The target is bacterial D-alanyl-D-alanine dipeptidase.

Target sequence: MVVADTVRADTVAPPPPAPLPPLPDGFVRLREVAPGIAQEMRYATAYNFIGEPIDGYLAPECILAEEAATALAGVAQTLARSGLGLKVYDCYRPQTAVNHFARWTGVPDQSMKEAFYPAEPKGSLFSRGYISTRSGHSRGATVDLTLVRLPATASVLTTFPTADGPLPRCDQPLGPDGRLDEGDLDMGTAYDCFTHLASTDSGGITAAARRNRDRLRAAMSVAGFRNYSKEWWHFSLRDEPHPRTYFDFPVE

Starting minibinder: AGDPKTTEEKIIGTTIQIYQIVERLRKFAKAGELKNNPKVKTSVEMLKTIVKGLSELVDKFEEELKNQ

Folding the sequences together gives this model.
């Protein structure tokens, strides 16, 4: 009962938020460049393969190198002609966050296994390349995303499923006994599903999911992005402006 | 990721994973918590999986060296 009155924000007006810190030169927030791209920045929330907000994500923002943000805006404009849009899940990822992933692989907790790695032993995640000590996301020109129908649904970060019971498997067909409908086109698996079915060219997905993955990859490729073959959602700009720099500024 | 992860990078990451699990097991041992501990059982099972994966990675790396 006492908890019901906890919301301190109702008792004393908080000070105005501080201005956002400046980004390094050449980086932008995607919401300022392409506000029509939906954002579901899961690593700022507990709905991710670790089950808690990830170190380094102080706000649910998509930060990208200007070149990547501009190219992505072009993809969204092209897809809109067919009634489709983009939803981003992750963008620039600070090295601090990648270090958090690496530490997590050494802990025995597997509370998020069904939702993110039901088909993989946790011990295989490094050796099979799902987790790494370095990530191209930290170079600022890599994005994880999916296709949605327009009008795009706004992010629902506060309503994500949490561990009130078993989470549905990420590698099952959509439906009441299967994978959650998360508002995107059917891509054959959920985002961040560590499974061979997440490989872009996997033969184990439905024809509809095949068409949707091919549609996303084609649209991204025209704009200069290359897909990572193990992850249907993962795209990097071919001509990265910072191809050898792994940044570690906070996402805020 | 987005970059192809080389076999060497996977080996390095797998080695880090082993180190982290062993350090956690040492902490359980110092605390007298090894017996009947589900976290210890899970950690040992993870180690067995990791060692098998590392062996396969080393075989792959050897093959890549032969083929250039």
């Amino acid at each position: 009962m006492v908890v019901a009155d906890t919301v301190r924000a109702d008792t004393v007006a908080p000070p105005p938020p501080a201005p956002l810190p400046p980004l390094p030169d050449g980086f932008v927030r995607l919401r300022e460049v392409a506000p029509g791209i939906a954002q579901e920045m899961r690593y700022a929330t507990a709905y991710n393969f670790i089950g808690e907000p990830i170190d380094g994500y102080l706000a649910p923002e998509c930060i990208l190198a200007e070149e990547a943000a501009t190219a992505l805006a072009g993809v969204a404009q092209t897809l809109a002609r067919s009634g489709l849009g983009l939803k981003v899940y992750d963008c620039y990822r600070p090295q601090t966050a990648v270090n958090h992933f690496a530490r997590w692989t050494g802990v025995p907790d597997q509370s998020m296994k069904e939702a993110f790695y039901p088909a993989e032993p946790k011990g295989s995640l490094f050796s099979r390349g799902y987790i790494s000590t370095r990530s191209g996301h930290s170079r600022g020109a890599t994005v994880d995303l999916t296709l949605v129908r327009l009008p795009a649904t706004a992010s629902v970060l506060t309503t994500f499923p949490t561990a009130d019971g078993p989470l549905p498997r990420c590698d099952q067909p959509l439906g009441p006994d299967g994978r959650l409908d998360e508002g995107d086109l059917d891509m054959g698996t959920a985002y961040d599903c560590f499974t061979h079915l997440a490989s872009t060219d996997s033969g184990g997905i439905t024809a509809a999911a095949r068409r949707n993955r091919d549609r996303l990859r084609a649209a991204m490729s025209v704009a200069g992005f290359r897909n990572y073959s193990k992850e249907w959602w993962h795209f990097s700009l071919r001509d990265e402006p910072h191809p050898r720099t792994y940044f570690d500024f906070p996402v805020e | 990721a987005g970059d192809p992860k080389t076999t060497e990078e996977k080996i390095i990451g797998t080695t880090i994973q082993i180190y982290q699990i062993v350090e956690r097991l040492r902490k359980f041992a110092k605390a007298g918590e090894l017996k009947n501990n589900p976290k210890v059982k899970t950690s040992v099972e993870m180690l067995k999986t990791i060692v098998k994966g590392l062996s396969e990675l080393v075989d792959k790396f050897e093959e890549e060296l032969k083929n250039q």

None of these binders has been made or tested, so all structures and binding effects are computed predictions.

## Candidate 1

What would you expect from Q17L in the binder's first helix?

Prediction: Expect much weaker binding. Gln17 hydrogen-bonds to the backbone of target Thr105 and rests against Thr105 and Phe126. Leucine cannot form that bond, which may explain why no reliable complex emerges.

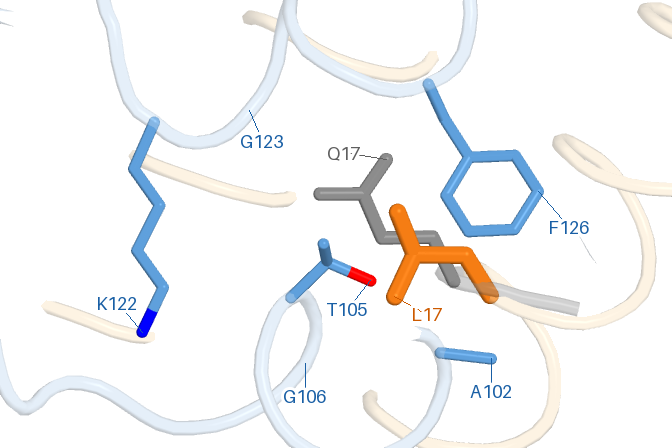
Q17L near target Thr105 and Phe126, with the old side chain gray, the new one orange and target residues blue. Only one of the repeated predictions is pictured each time, with dashes for its possible hydrogen bonds; the description keeps to bonds found in a majority of the models.

## Candidate 2

Does Q20Y, in the first helix, leave binding unchanged?

Prediction: No, modelled binding goes up. Gln20 only grazes the target, whereas Tyr20 lies against target Ala102 and Arg103. The broad ring probably outweighs the loss of binder Arg24's hydrogen bond to the target's Gly106 backbone. This becomes the current lead.

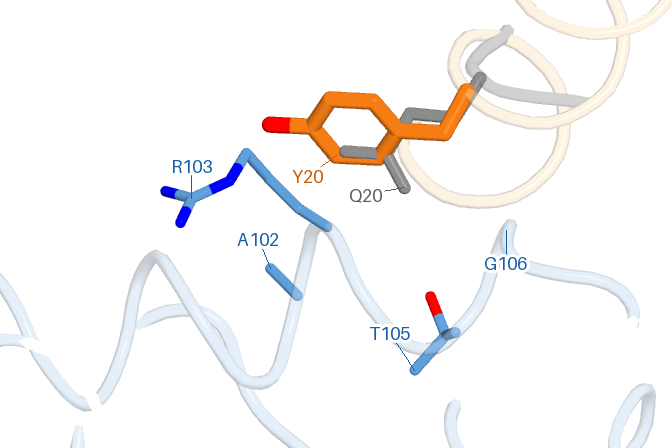
Q20Y beside target Ala102 and Arg103.

## Candidate 3

Is it true, as a colleague thinks, that first-helix mutation T14W weakens binding?

Prediction: Yes, predicted binding falls sharply. Thr14 sits at the edge of contact with target Phe126 and Ser127. Tryptophan yields no dependable bound structure, perhaps because its rings cannot fit there.

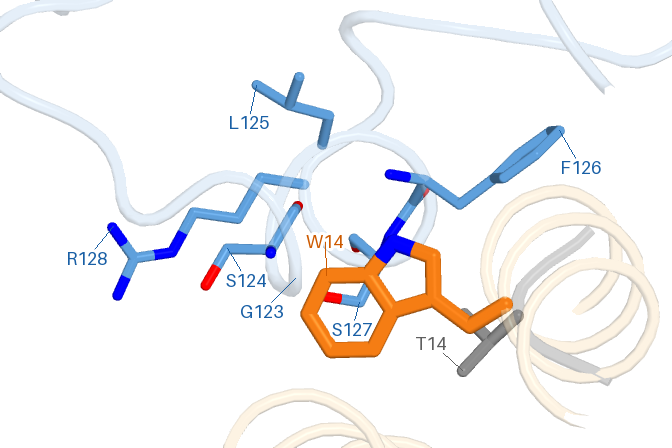
T14W overlaid on the earlier design's pose, near target Phe126 and Ser127.

## Candidate 4

Does the D3V variant retain less affinity than the current lead?

Prediction: Yes, its computed affinity is far lower. Asp3, in the binder's N-terminal loop, forms a salt bridge with target Arg139 and hydrogen bonds with Gly136 and Tyr228. The valine variant cannot be placed confidently, suggesting that this polar site needs the carboxylate.

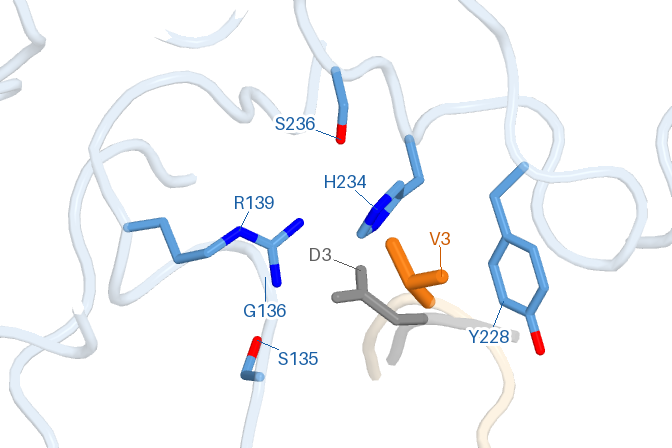
D3V near target Gly136, Arg139 and Tyr228.

## Candidate 5

What happens to binding if S43Y is introduced into the second helix?

Prediction: Expected binding decreases steeply. Ser43 only brushes target Pro108, and tyrosine leaves the binding arrangement uncertain. The ring may be too bulky, though the contacts do not settle this.

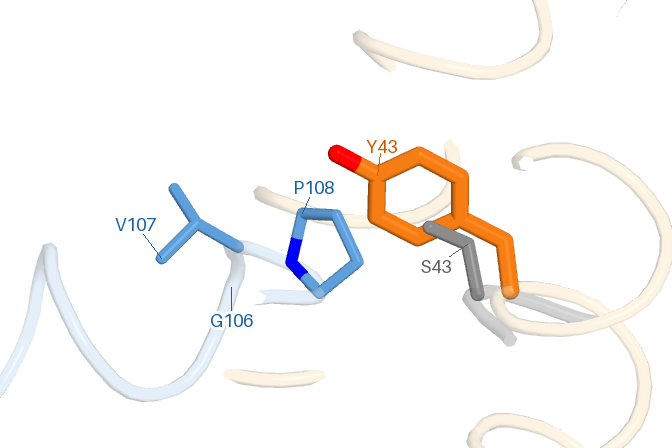
S43Y near target Val107 and Pro108.

## Candidate 6

What would you expect from T49I in the second helix?

Prediction: Expect far weaker binding. Thr49 rests on target Pro121 and Gly123, while the isoleucine variant has no convincing fit. Either the lost hydroxyl or the added bulk could be responsible.

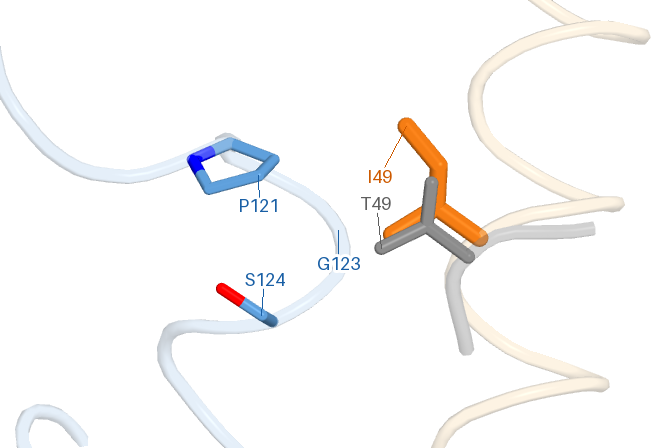
T49I beside target Pro121 and Gly123.

## Candidate 7

Does K39I, in the second helix, leave binding unchanged?

Prediction: No, computed binding goes down. Both side chains contact target Pro108, and binder Met46 now reaches it too, so the contacts do not explain the decline.

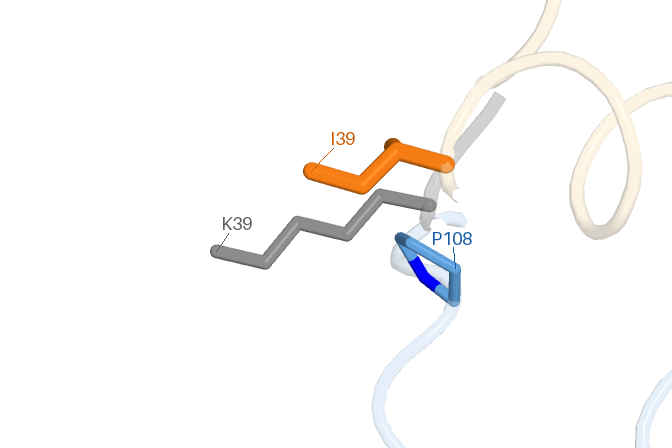
K39I beside target Pro108.

## Candidate 8

A colleague suspects that second-helix mutation L57F weakens binding. Do you agree?

Prediction: Yes, modelled binding is much poorer. Leu57 leans on target Ser127, but phenylalanine gives no reliable complex. Its larger, rigid ring may suit that surface less well.

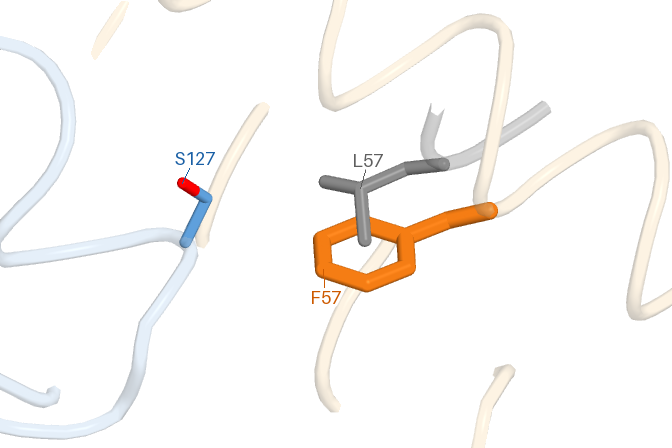
L57F beside target Ser127.

## Candidate 9

Does the T42E variant retain less affinity than the current lead?

Prediction: Yes, it is expected to retain far less. Thr42, in the second helix, touches target Pro108, and glutamate leaves the binder's placement unresolved. A charge is plausibly unwelcome against proline's nonpolar ring.

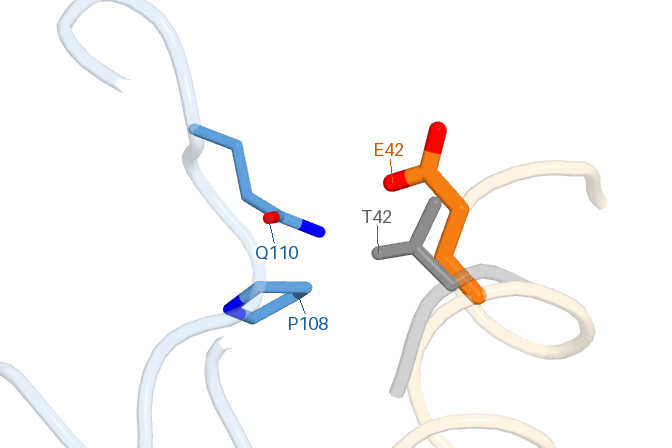
T42E near target Pro108 and Gln110.

## Candidate 10

What happens to binding with G13A in the first helix?

Prediction: Predicted binding drops greatly. Gly13 skims target Phe126 and Thr133, and with alanine no dependable complex appears. Even one methyl group may disturb how this helix sits.

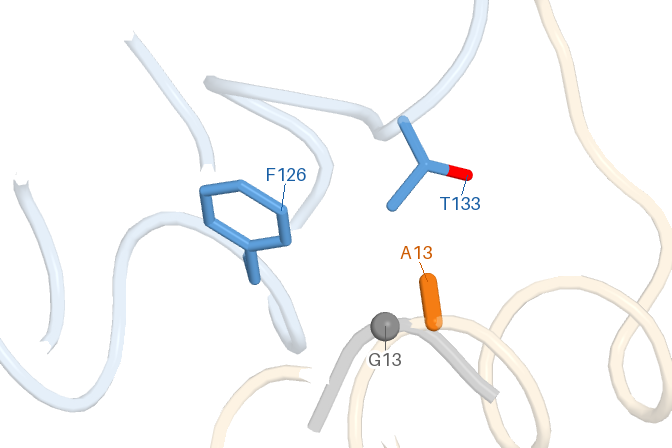
G13A near target Phe126 and Thr133.

## Candidate 11

What would you expect from I50A in the second helix?

Prediction: Expect much stronger binding. Ile50 sits against target Gly123, which Ala50 scarcely reaches. Binder Thr14 now contacts target Ser127 and hydrogen-bonds to its backbone, and binder Met46 meets target Pro108, although binder Arg24 leaves target Val107. Removing bulk seems to let the helices settle better. This becomes the current lead, carrying Q20Y and I50A.

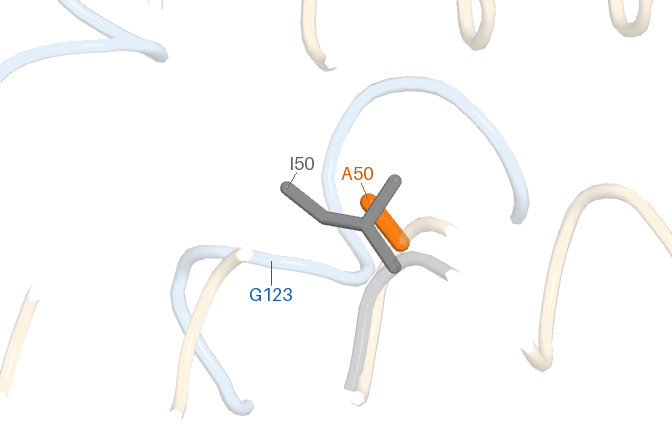
I50A beside target Gly123.

## Candidate 12

Does Q17E leave binding unchanged?

Prediction: No, modelled binding goes down. In the current lead, Gln17 hydrogen-bonds to the backbones of target Thr105 and Lys122. Glutamate keeps the packing against target Thr105, Gly123 and Phe126 but loses both bonds, probably because it lacks the amide's hydrogen-bond donor. Binder Ile21 also loses contact with target Gly106.

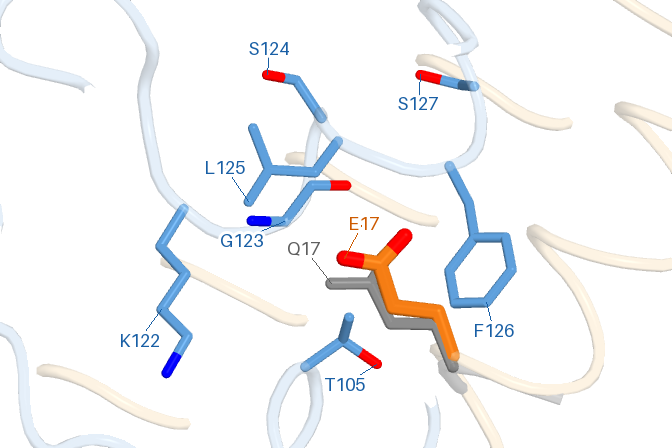
Q17E among target Thr105, Lys122 and Phe126.

## Candidate 13

Is it true, as a colleague thinks, that G13A weakens the current lead now that it carries Ala50?

Prediction: Yes, computed binding is poorer, though the drop is smaller than before. Ala13 now rests against target Phe126, which glycine hardly touches. The added contact does not explain the loss, but glycine may allow a closer approach.

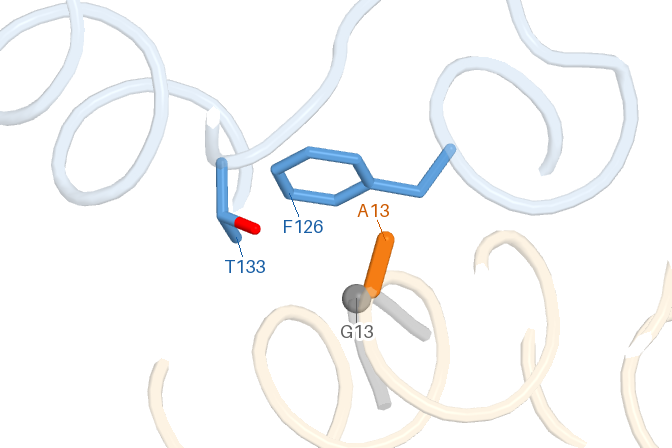
G13A beside target Phe126 and Thr133.

## Candidate 14

Does the Q17F variant retain less affinity than the current lead?

Prediction: Yes, its predicted affinity is far lower. Phenylalanine cannot replace Gln17's hydrogen bonds to target Thr105 and Lys122, and no credible bound arrangement results. Like leucine and glutamate, it lacks the side-chain donor this site appears to need.

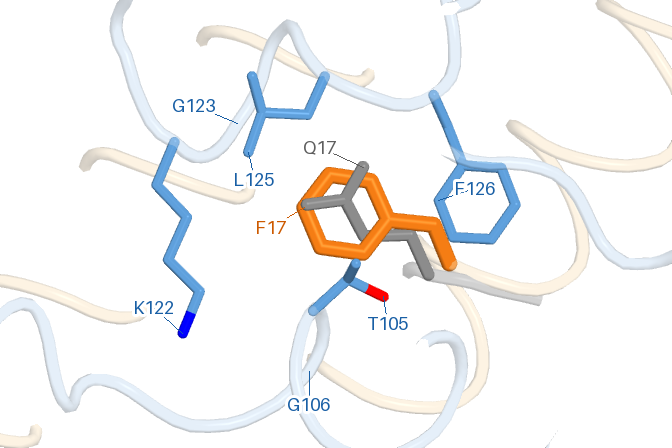
Q17F among target Thr105, Lys122 and Phe126.

## Candidate 15

What happens to binding if K5Q is introduced into the N-terminal loop?

Prediction: Modelled binding increases. Gln5 keeps lysine's contact with target Ser132 and trades a hydrogen bond to the Arg134 backbone for bonds to the Gly129 and Ile131 backbones. Binder Gly2 also gains a main-chain hydrogen bond with target Tyr130. An amide, able to both donate and accept, probably suits this loop better. The current lead now adds K5Q.

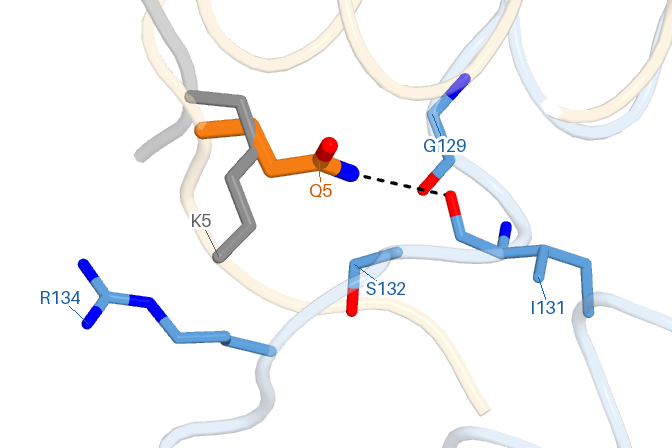
K5Q near target Gly129, Ile131, Ser132 and Arg134.

## Candidate 16

What would you expect from R24E in the first helix?

Prediction: Expect roughly unchanged binding. Arg24 touches target Pro108, and Glu24 touches both Val107 and Pro108. Charge appears to matter little here, and the current lead keeps arginine.

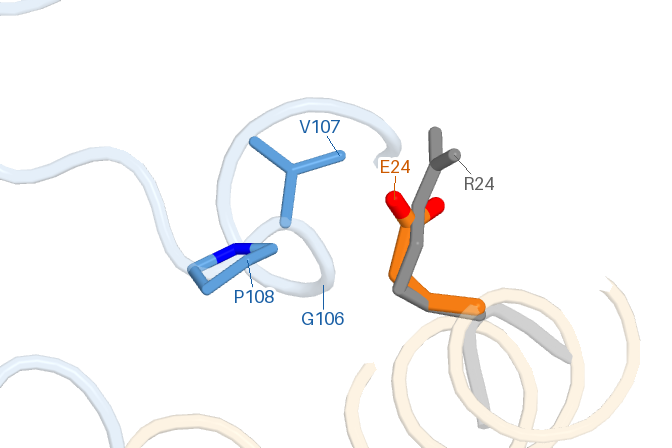
R24E beside target Val107 and Pro108.

## Candidate 17

Does G53L, in the second helix, leave binding unchanged?

Prediction: Yes, computed binding is about the same. Gly53 hardly reaches target Ser127, while Leu53 contacts Ser124 and Ser127. Binder Gln5 loses its bond to target Gly129, possibly cancelling the gain. The mutation is not kept.

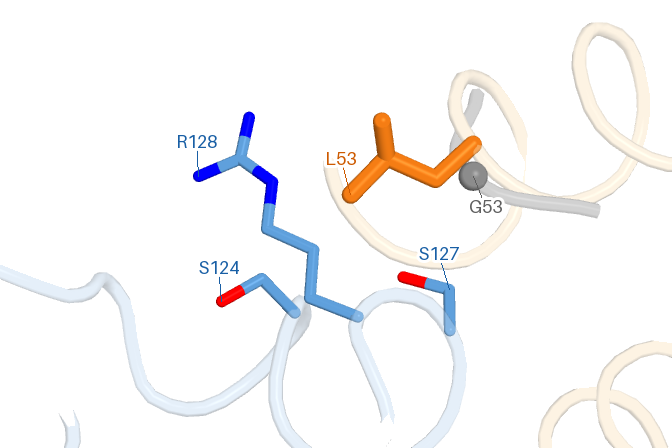
G53L beside target Ser124 and Ser127.

## What this target wants

The best design combines Q20Y, I50A and K5Q and is predicted to bind far better than the start.

Its sequence: AGDPQTTEEKIIGTTIQIYYIVERLRKFAKAGELKNNPKVKTSVEMLKTAVKGLSELVDKFEEELKNQ

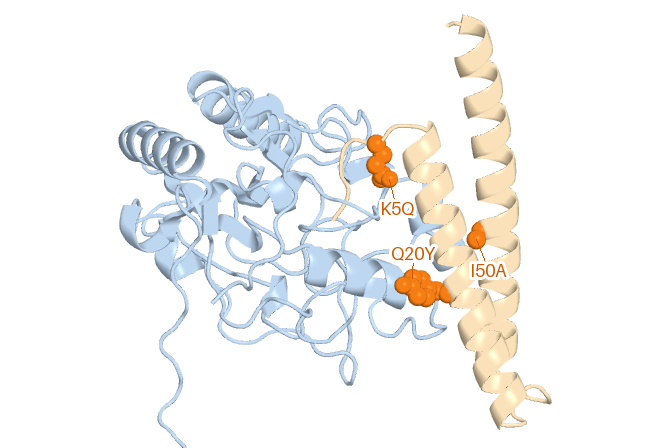
The final complex, with the target pale blue, the binder pale orange and side chains that differ from the start as orange spheres.

The predictions favor a polar N-terminal loop on the binder. Asp3 hydrogen-bonds to target Ser132, Ser135 and Gly136 in the final model, and Gln5 offers an amide to the target backbone at Gly129 and Ile131.

In the first helix, they favor Gln17 bridging the backbones of target Thr105 and Lys122, an aromatic Tyr20 against target Ala102 and Arg103, and small residues at Gly13 and Thr14. In the second, they favor a small Ala50 opposite target Gly123, with Lys39 and Thr42 on target Pro108, Thr49 on target Pro121 and Leu57 on target Ser127.

Binder positions 24 and 53 tolerate the mutations tried. The predictions argue against removing the Asp3 carboxylate or Gln17 amide, placing isoleucine at 39 or glutamate at 42, and adding bulk at 13, 14, 43, 49 or 57.